The target is an HTH iclR-type domain-containing protein from Halobacteria, and the sequence used here may be just one domain of it.

Target sequence: MATGMTIDETESMVELLDWFAEQPCSCATVGHIADATGWSRETVRGNLKQLMAGGYAERRYKPTGEYRLIEDPRDD

The binder is an antibody Fv, numbered sequentially along each chain.

Starting design: VH: EVKLVESGGGLVQPGGSLKLSCATSGFTINEFGMYWVRQNSEKRLEWVAFISSKRGLTFYADIVKGRFTISRDNAKNTLYLQMSRLKSEDTAMYYCTRWNKRIKSRRDPYEYFDDWGQGTLVTVSA VL: DIQMTQTTSSLSASLGDRVTISCRASQDVSNDVNWYQQKPDGTVKLLIFYASRLHSGVPSRFSGSGSGTDYSLTISNLEQEDIATYFCQQSYSSPITFGGGTKLEIL

Folding the sequences together gives this model.
Amino acid sequence: MATGMTIDETESMVELLDWFAEQPCSCATVGHIADATGWSRETVRGNLKQLMAGGYAERRYKPTGEYRLIEDPRDD
Amino acid sequence: EVKLVESGGGLVQPGGSLKLSCATSGFTINEFGMYWVRQNSEKRLEWVAFISSKRGLTFYADIVKGRFTISRDNAKNTLYLQMSRLKSEDTAMYYCTRWNKRIKSRRDPYEYFDDWGQGTLVTVSA
Amino acid sequence: DIQMTQTTSSLSASLGDRVTISCRASQDVSNDVNWYQQKPDGTVKLLIFYASRLHSGVPSRFSGSGSGTDYSLTISNLEQEDIATYFCQQSYSSPITFGGGTKLEIL
Repeated sequence: MATGMTIDETESMVELLDWFAEQPCSCATVGHIADATGWSRETVRGNLKQLMAGGYAERRYKPTGEYRLIEDPRDD
Repeated sequence: EVKLVESGGGLVQPGGSLKLSCATSGFTINEFGMYWVRQNSEKRLEWVAFISSKRGLTFYADIVKGRFTISRDNAKNTLYLQMSRLKSEDTAMYYCTRWNKRIKSRRDPYEYFDDWGQGTLVTVSA
Repeated sequence: DIQMTQTTSSLSASLGDRVTISCRASQDVSNDVNWYQQKPDGTVKLLIFYASRLHSGVPSRFSGSGSGTDYSLTISNLEQEDIATYFCQQSYSSPITFGGGTKLEIL
């Protein structure tokens, strides 16, 4: 039996989380993340969807499509 | 005790250059994001430049991009702002500040300037 | 960019008064609003973070409130040392931005 909901720490997920830690604030668009990390927009969206399902990120209700990282799930 | 001390401000002619320093103590400079924030004569505050904690990635306000360079010397615990092609609009008090970025439990993310220097005045005048 | 507006640029009050300083964001900033005090000598310190959290060492007569686009800083029992300019600042979206400041004077 699984111990609970966790994220997949794939290379692309680790890179996305590390990139958020380096930003002037904890927010970004899919395009900014894709451009900065080199991963496809589809991969970035999938990683963000996983983070949102766990409550670690949220989509802003604004028309910009910006995401906010709420918690880095790797941190103790 | 966290301390930030800016220096290097002064009077400079338009088109000139100036390098600001921010000596820090009480923390390890590359464990925090660091900003330069300026306040003009109308007392408006605006960010100028940011350098990230681990990787040292740099970011700039559009109005200074290409003219200003933020950097740090981790061994000296010192932040720098190299300013070039200065304009009268760059006249301001320049603060170095520590950006506290803590992503803790899902309901309490917070990011803020937790410590500020005293500022160093840059005046760009013919 | 998110604009932070403090429509009152200056206000006067008496010792012992309660004052409220308002700050409006151009869009919802989900409580990612901080408040800073700038003394007349230019020194700046954090008062309130995340809309309502009191920073360490700040007197409890300072409090913050608000949600969505509307935020405020309240100072109770005004003291002489509260003469300062107060700035709100959002950290919700890049770039971070400040309000224009509200200067508080004691009559």

The site runs from target E22, at the end of a helix, into the loop that follows, and takes in target R60 and the stretch from E66 to E71. Every binding effect described here, like every structure, is a computed prediction rather than a measurement.

The first variant combines heavy-chain F59W+R106K with light-chain S91T. In the starting design, F59 rests on target Q23 and P24, R106 forms a salt bridge with target E71, and the S91 backbone hydrogen-bonds to target R68. Predicted binding is about the same, so the start remains the current lead. W59 covers the same residues, K106 has no lasting contact, and T91 bonds to target S26. The salt bridge may be dispensable, or gains elsewhere may offset its loss.

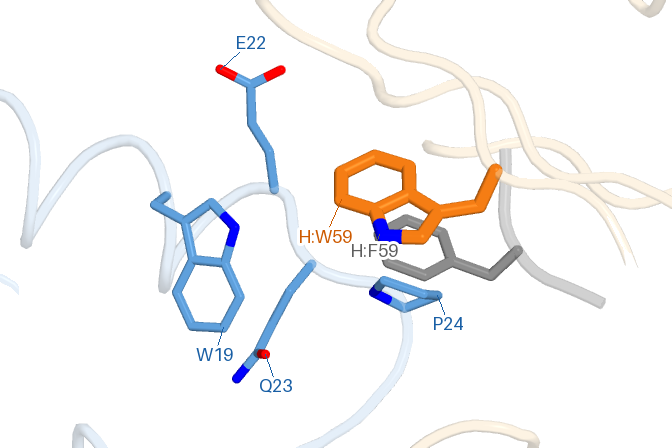
Heavy-chain F59W near target W19, E22, Q23 and P24, with the old side chain gray, the new one orange and target residues blue. The close-ups each come from a single predicted structure, whose polar contacts are dashed; the discussion ignores those that don't recur across predictions.

Light-chain S93I replaces a serine that hydrogen-bonds to target E66. This variant is a poorer predicted binder and is dropped. It cannot be placed reliably on the target, so contacts offer no explanation.

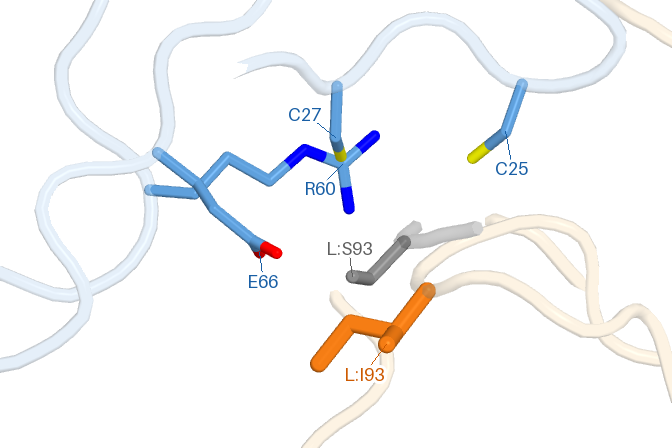
Light-chain S93I beside target C25, C27, R60 and E66.

Light-chain S91E+Y92E+I96T alters the serine bonded to target R68, a tyrosine lying against target R60, and an isoleucine grazing target C25. The predicted effect is negative, and the start is retained. The binding geometry is again uncertain. Adjacent new carboxylates may suit this acidic target poorly, but no swap can be singled out.

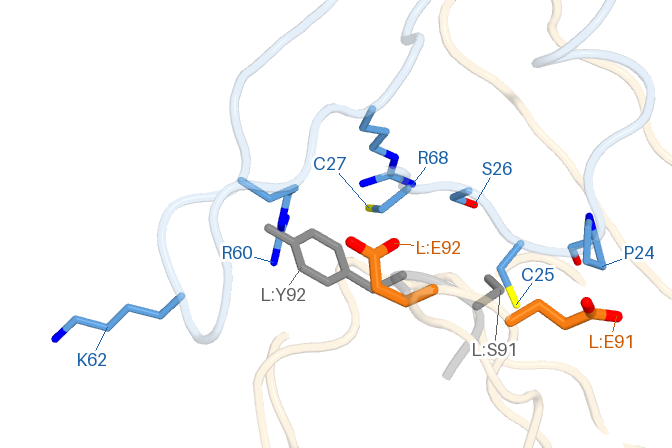
Light-chain S91E+Y92E with target P24 to C27, R60, K62 and R68.

Heavy-chain Y35V+E111H comes with light-chain S94L. Y35 hydrogen-bonds to the backbone of target P24; E111 contacts target C25 and S26 and pairs with target R68; S94 only brushes the target. The variant is expected to be a stronger binder and becomes the current lead. V35 loses steady contact, H111 lies against target S26, and L94 covers target P24 and C25, while heavy-chain L57 and F59 reach target W19. Added nonpolar contact plausibly outweighs the lost polar bonds, although the credit belongs to the swaps together.

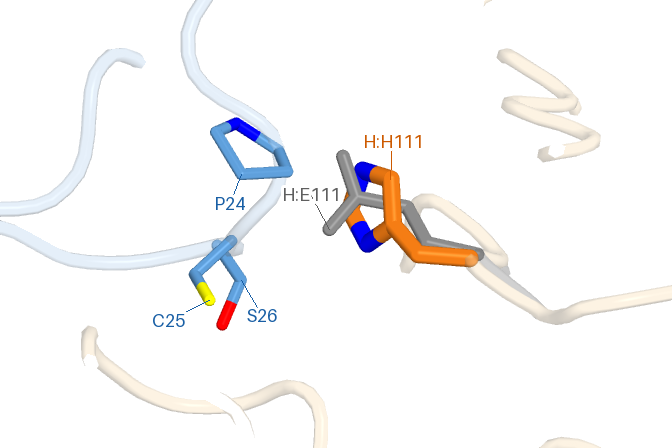
Heavy-chain E111H near target P24, C25 and S26, with the old binder laid onto the new pose.

Light-chain S91E, now alone, changes a serine that here shares a backbone hydrogen bond with target S26. Predicted binding is weaker, so serine stays. The glutamate adds bonds to target S26, but heavy-chain contacts with target D18, W19 and Q23 are lost. Accommodating the longer side chain may shift the rest of the interface.

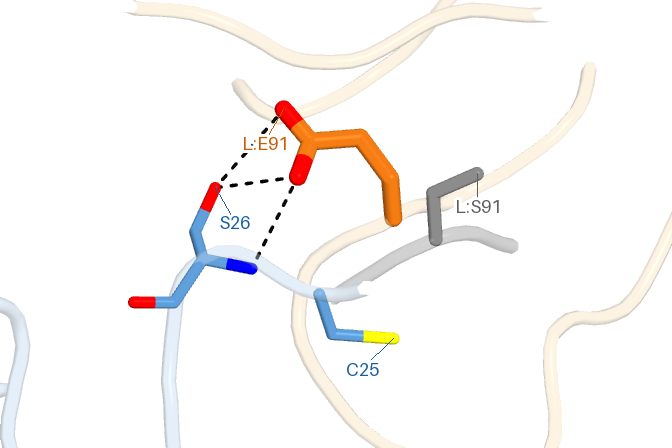
Light-chain S91E beside target C25 and S26.

Heavy-chain L57K exchanges a leucine nestled against target W19 and E22. It scores below the current lead in predicted binding and is set aside. The lysine hardly reaches target E22, despite their opposite charges, and leaves the tryptophan. A branched hydrocarbon probably fits this patch better than a flexible, charged chain.

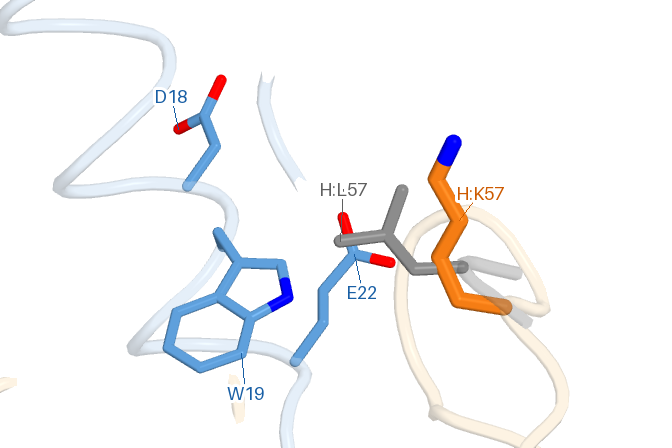
Heavy-chain L57K with target D18, W19 and E22.

Heavy-chain P109R is joined by light-chain L94E+I96P. P109 skims target S26 and R68, L94 covers target P24 and C25, and I96 also meets target P24. Predicted binding hardly moves, and the current lead stands. R109 bonds to the backbone of target L69 but approaches the like charge of target R68. E94 hydrogen-bonds to target H32, and P96 touches target C25. Gains and penalties may cancel.

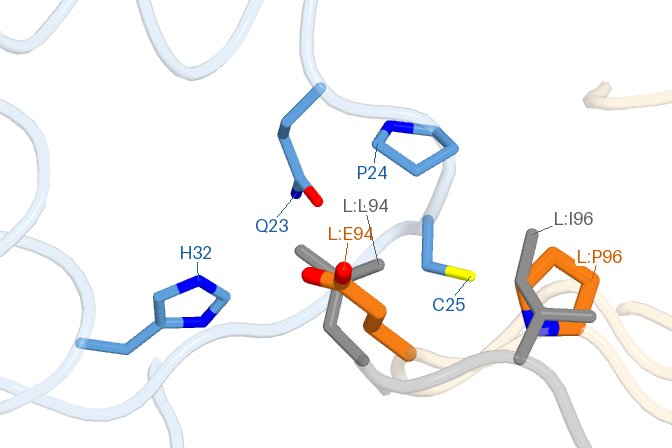
Light-chain L94E+I96P near target Q23, P24, C25 and H32.

Heavy-chain F59Y adds a hydroxyl to a ring that sits against target W19, E22, Q23 and P24. The result is expected to be a weaker binder, so phenylalanine is kept. The tyrosine hydrogen-bonds to target W19 instead of packing against it, and heavy-chain L57 loses that residue too. The tryptophan seems better served by nonpolar contact.

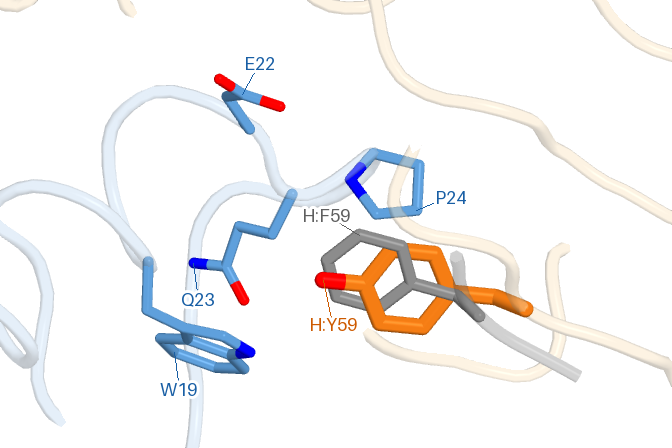
Heavy-chain F59Y among target W19, E22, Q23 and P24.

Heavy-chain S52K+K101Q and light-chain S30D all replace hydrogen-bonding residues: S52 engages target E22, K101 the backbone of target A21 and Q23, and S30 target R60. Predicted binding is far weaker, and the variant is discarded. No dependable arrangement of the complex emerges, leaving the cause open, though lysine could be too large for the serine's place.

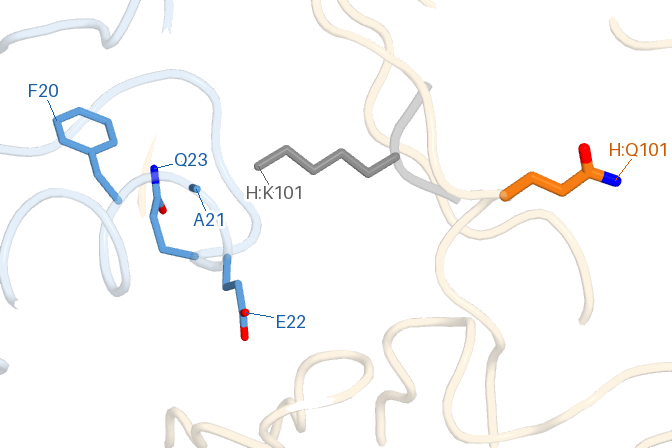
Heavy-chain K101Q near target F20 to Q23, with the variant laid onto the earlier design's pose.

Light-chain S93I is tried on the current lead, where the serine makes only glancing contact with target C25, C27, H32 and E66. The predicted effect is positive, and the swap is carried forward. Isoleucine settles against target C27, A28, H32 and E66, probably filling space that serine leaves open. The same swap fares worse in the starting design, where serine hydrogen-bonds to target E66, so its value appears to depend on how the surrounding residues seat the loop.

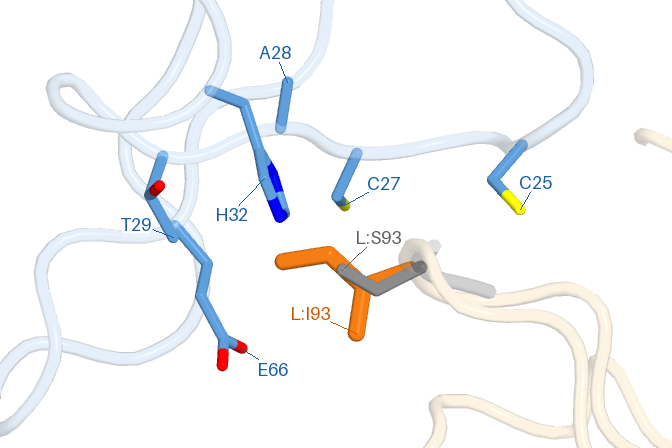
Light-chain S93I with target C25, C27, A28, T29, H32 and E66.

Heavy-chain R55N removes an arginine that leans on target D18 and forms a salt bridge with target E22. The predicted effect is neutral, and arginine remains. Asparagine keeps the backbone bond to target E22 and adds a side-chain hydrogen bond, which suggests that an uncharged polar partner suffices.

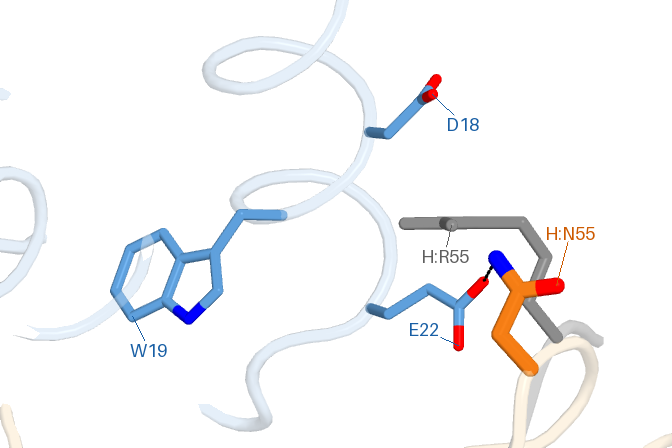
Heavy-chain R55N beside target D18, W19 and E22.

Heavy-chain K104N+R106P changes the CDR-H3 loop, where K104 just grazes target I70 and R106 by now has no stable contact. This is a better predicted binder and takes over as the current lead. N104 hydrogen-bonds to the backbone of target A21, Q23 and C25, while heavy-chain K101 gives up its bonds in that region. P106 lies across target L69, I70 and E71. An amide can both donate and accept hydrogen bonds, which suits exposed backbone, and proline may stiffen the loop, but their separate contributions are unknown.

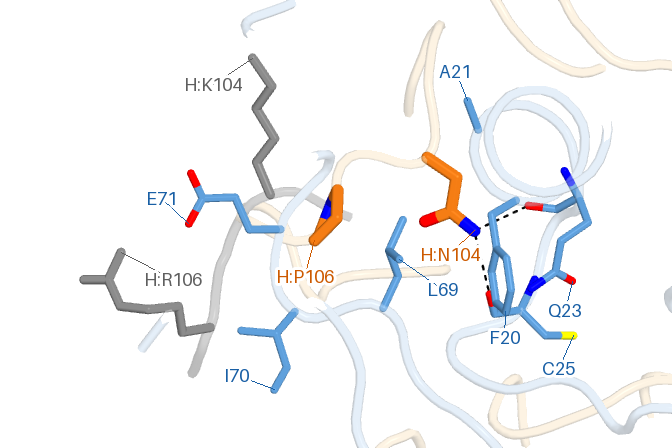
Heavy-chain K104N+R106P near target A21, Q23, C25 and L69 to E71, with the old binder laid onto the new pose.

Light-chain S30A+S91R replaces serines that bond, respectively, to target R60 and R68 and to the backbone of target S26. In predicted binding it scores below the current lead, which is retained. A30 scarcely meets target R60. R91 reaches target P24 and C25, but heavy-chain N104 lets go of target A21 and Q23. The missing hydroxyl, crowding by arginine, or both could be responsible.

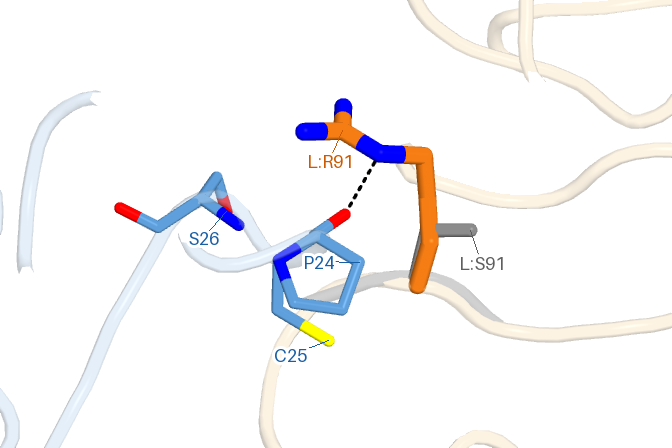
Light-chain S91R beside target P24, C25 and S26.

Heavy-chain K54R is paired with light-chain I93T. K54 is at the fringe of target E22, while I93 sits against target C27, A28, H32 and E66. The variant is a much poorer predicted binder and is not adopted. R54 stays peripheral, and T93 gains a bond to the backbone of target C27 but loses target A28 and H32. That lost packing is the likelier cause, although the swaps are not tested separately.

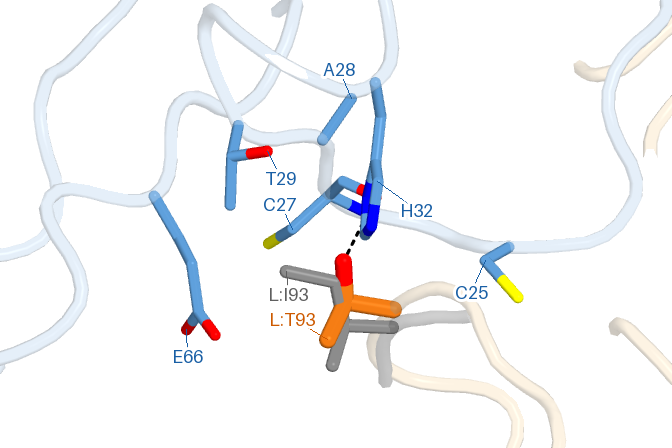
Light-chain I93T with target C27, A28, H32 and E66.

Light-chain S91H puts a ring in place of the serine whose backbone pairs with target S26. Predicted binding is weaker, and the current lead holds. Histidine adds a bond to target S26, yet heavy-chain N104 again loses target A21 and Q23. As with glutamate and arginine, bulk here seems to gain local contact at the expense of the heavy chain.

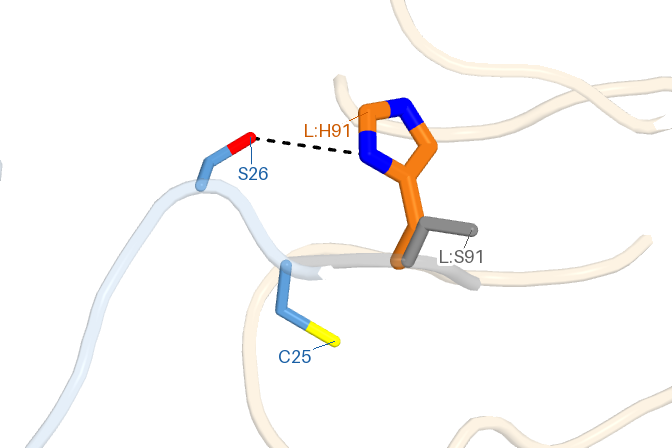
Light-chain S91H beside target C25 and S26.

The best design overall carries heavy-chain Y35V+K104N+R106P+E111H and light-chain S93I+S94L. It is expected to be a far stronger binder than the start, and its interface is modelled with confidence.

Final design: VH: EVKLVESGGGLVQPGGSLKLSCATSGFTINEFGMVWVRQNSEKRLEWVAFISSKRGLTFYADIVKGRFTISRDNAKNTLYLQMSRLKSEDTAMYYCTRWNKRINSPRDPYHYFDDWGQGTLVTVSA VL: DIQMTQTTSSLSASLGDRVTISCRASQDVSNDVNWYQQKPDGTVKLLIFYASRLHSGVPSRFSGSGSGTDYSLTISNLEQEDIATYFCQQSYILPITFGGGTKLEIL

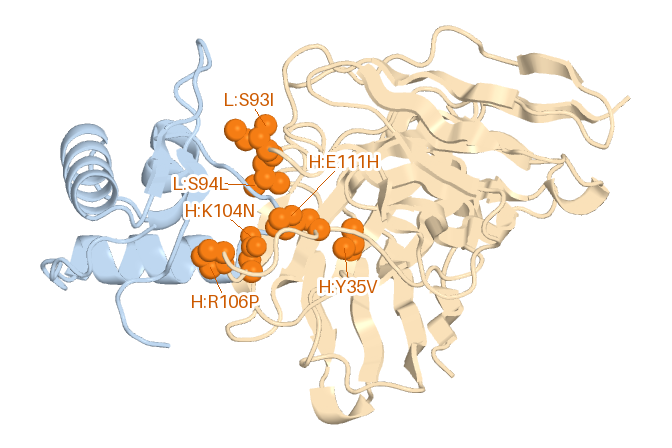
The whole final complex, with the target pale blue, the binder pale orange and side chains that differ from the start as orange spheres.

Against this target, the predictions favor nonpolar cover around the loop from P24 to A28. Light-chain I93 is the clearest case, given suitable neighbors, while light-chain L94 and I96 appear more tolerant of change. Heavy-chain L57 and F59 are best left hydrophobic near target W19 and E22, with heavy-chain F50 and W99 against target P24. In CDR-H3, the favored pair is an amide at heavy-chain 104 for the target's backbone and a proline at 106 for target L69 to E71.

Polar residues complete the modelled interface: heavy-chain S52 and R55 meet target E22, though position 55 need not be charged, heavy-chain H111 lies by target S26, and light-chain S30 bonds to target R60 and R68. The predictions disfavor large side chains at light-chain 91, lysine at heavy-chain 57, tyrosine at heavy-chain 59 and probably threonine at light-chain 93. An added hydrogen bond seldom improves predicted binding here when it costs packing or displaces a neighboring loop.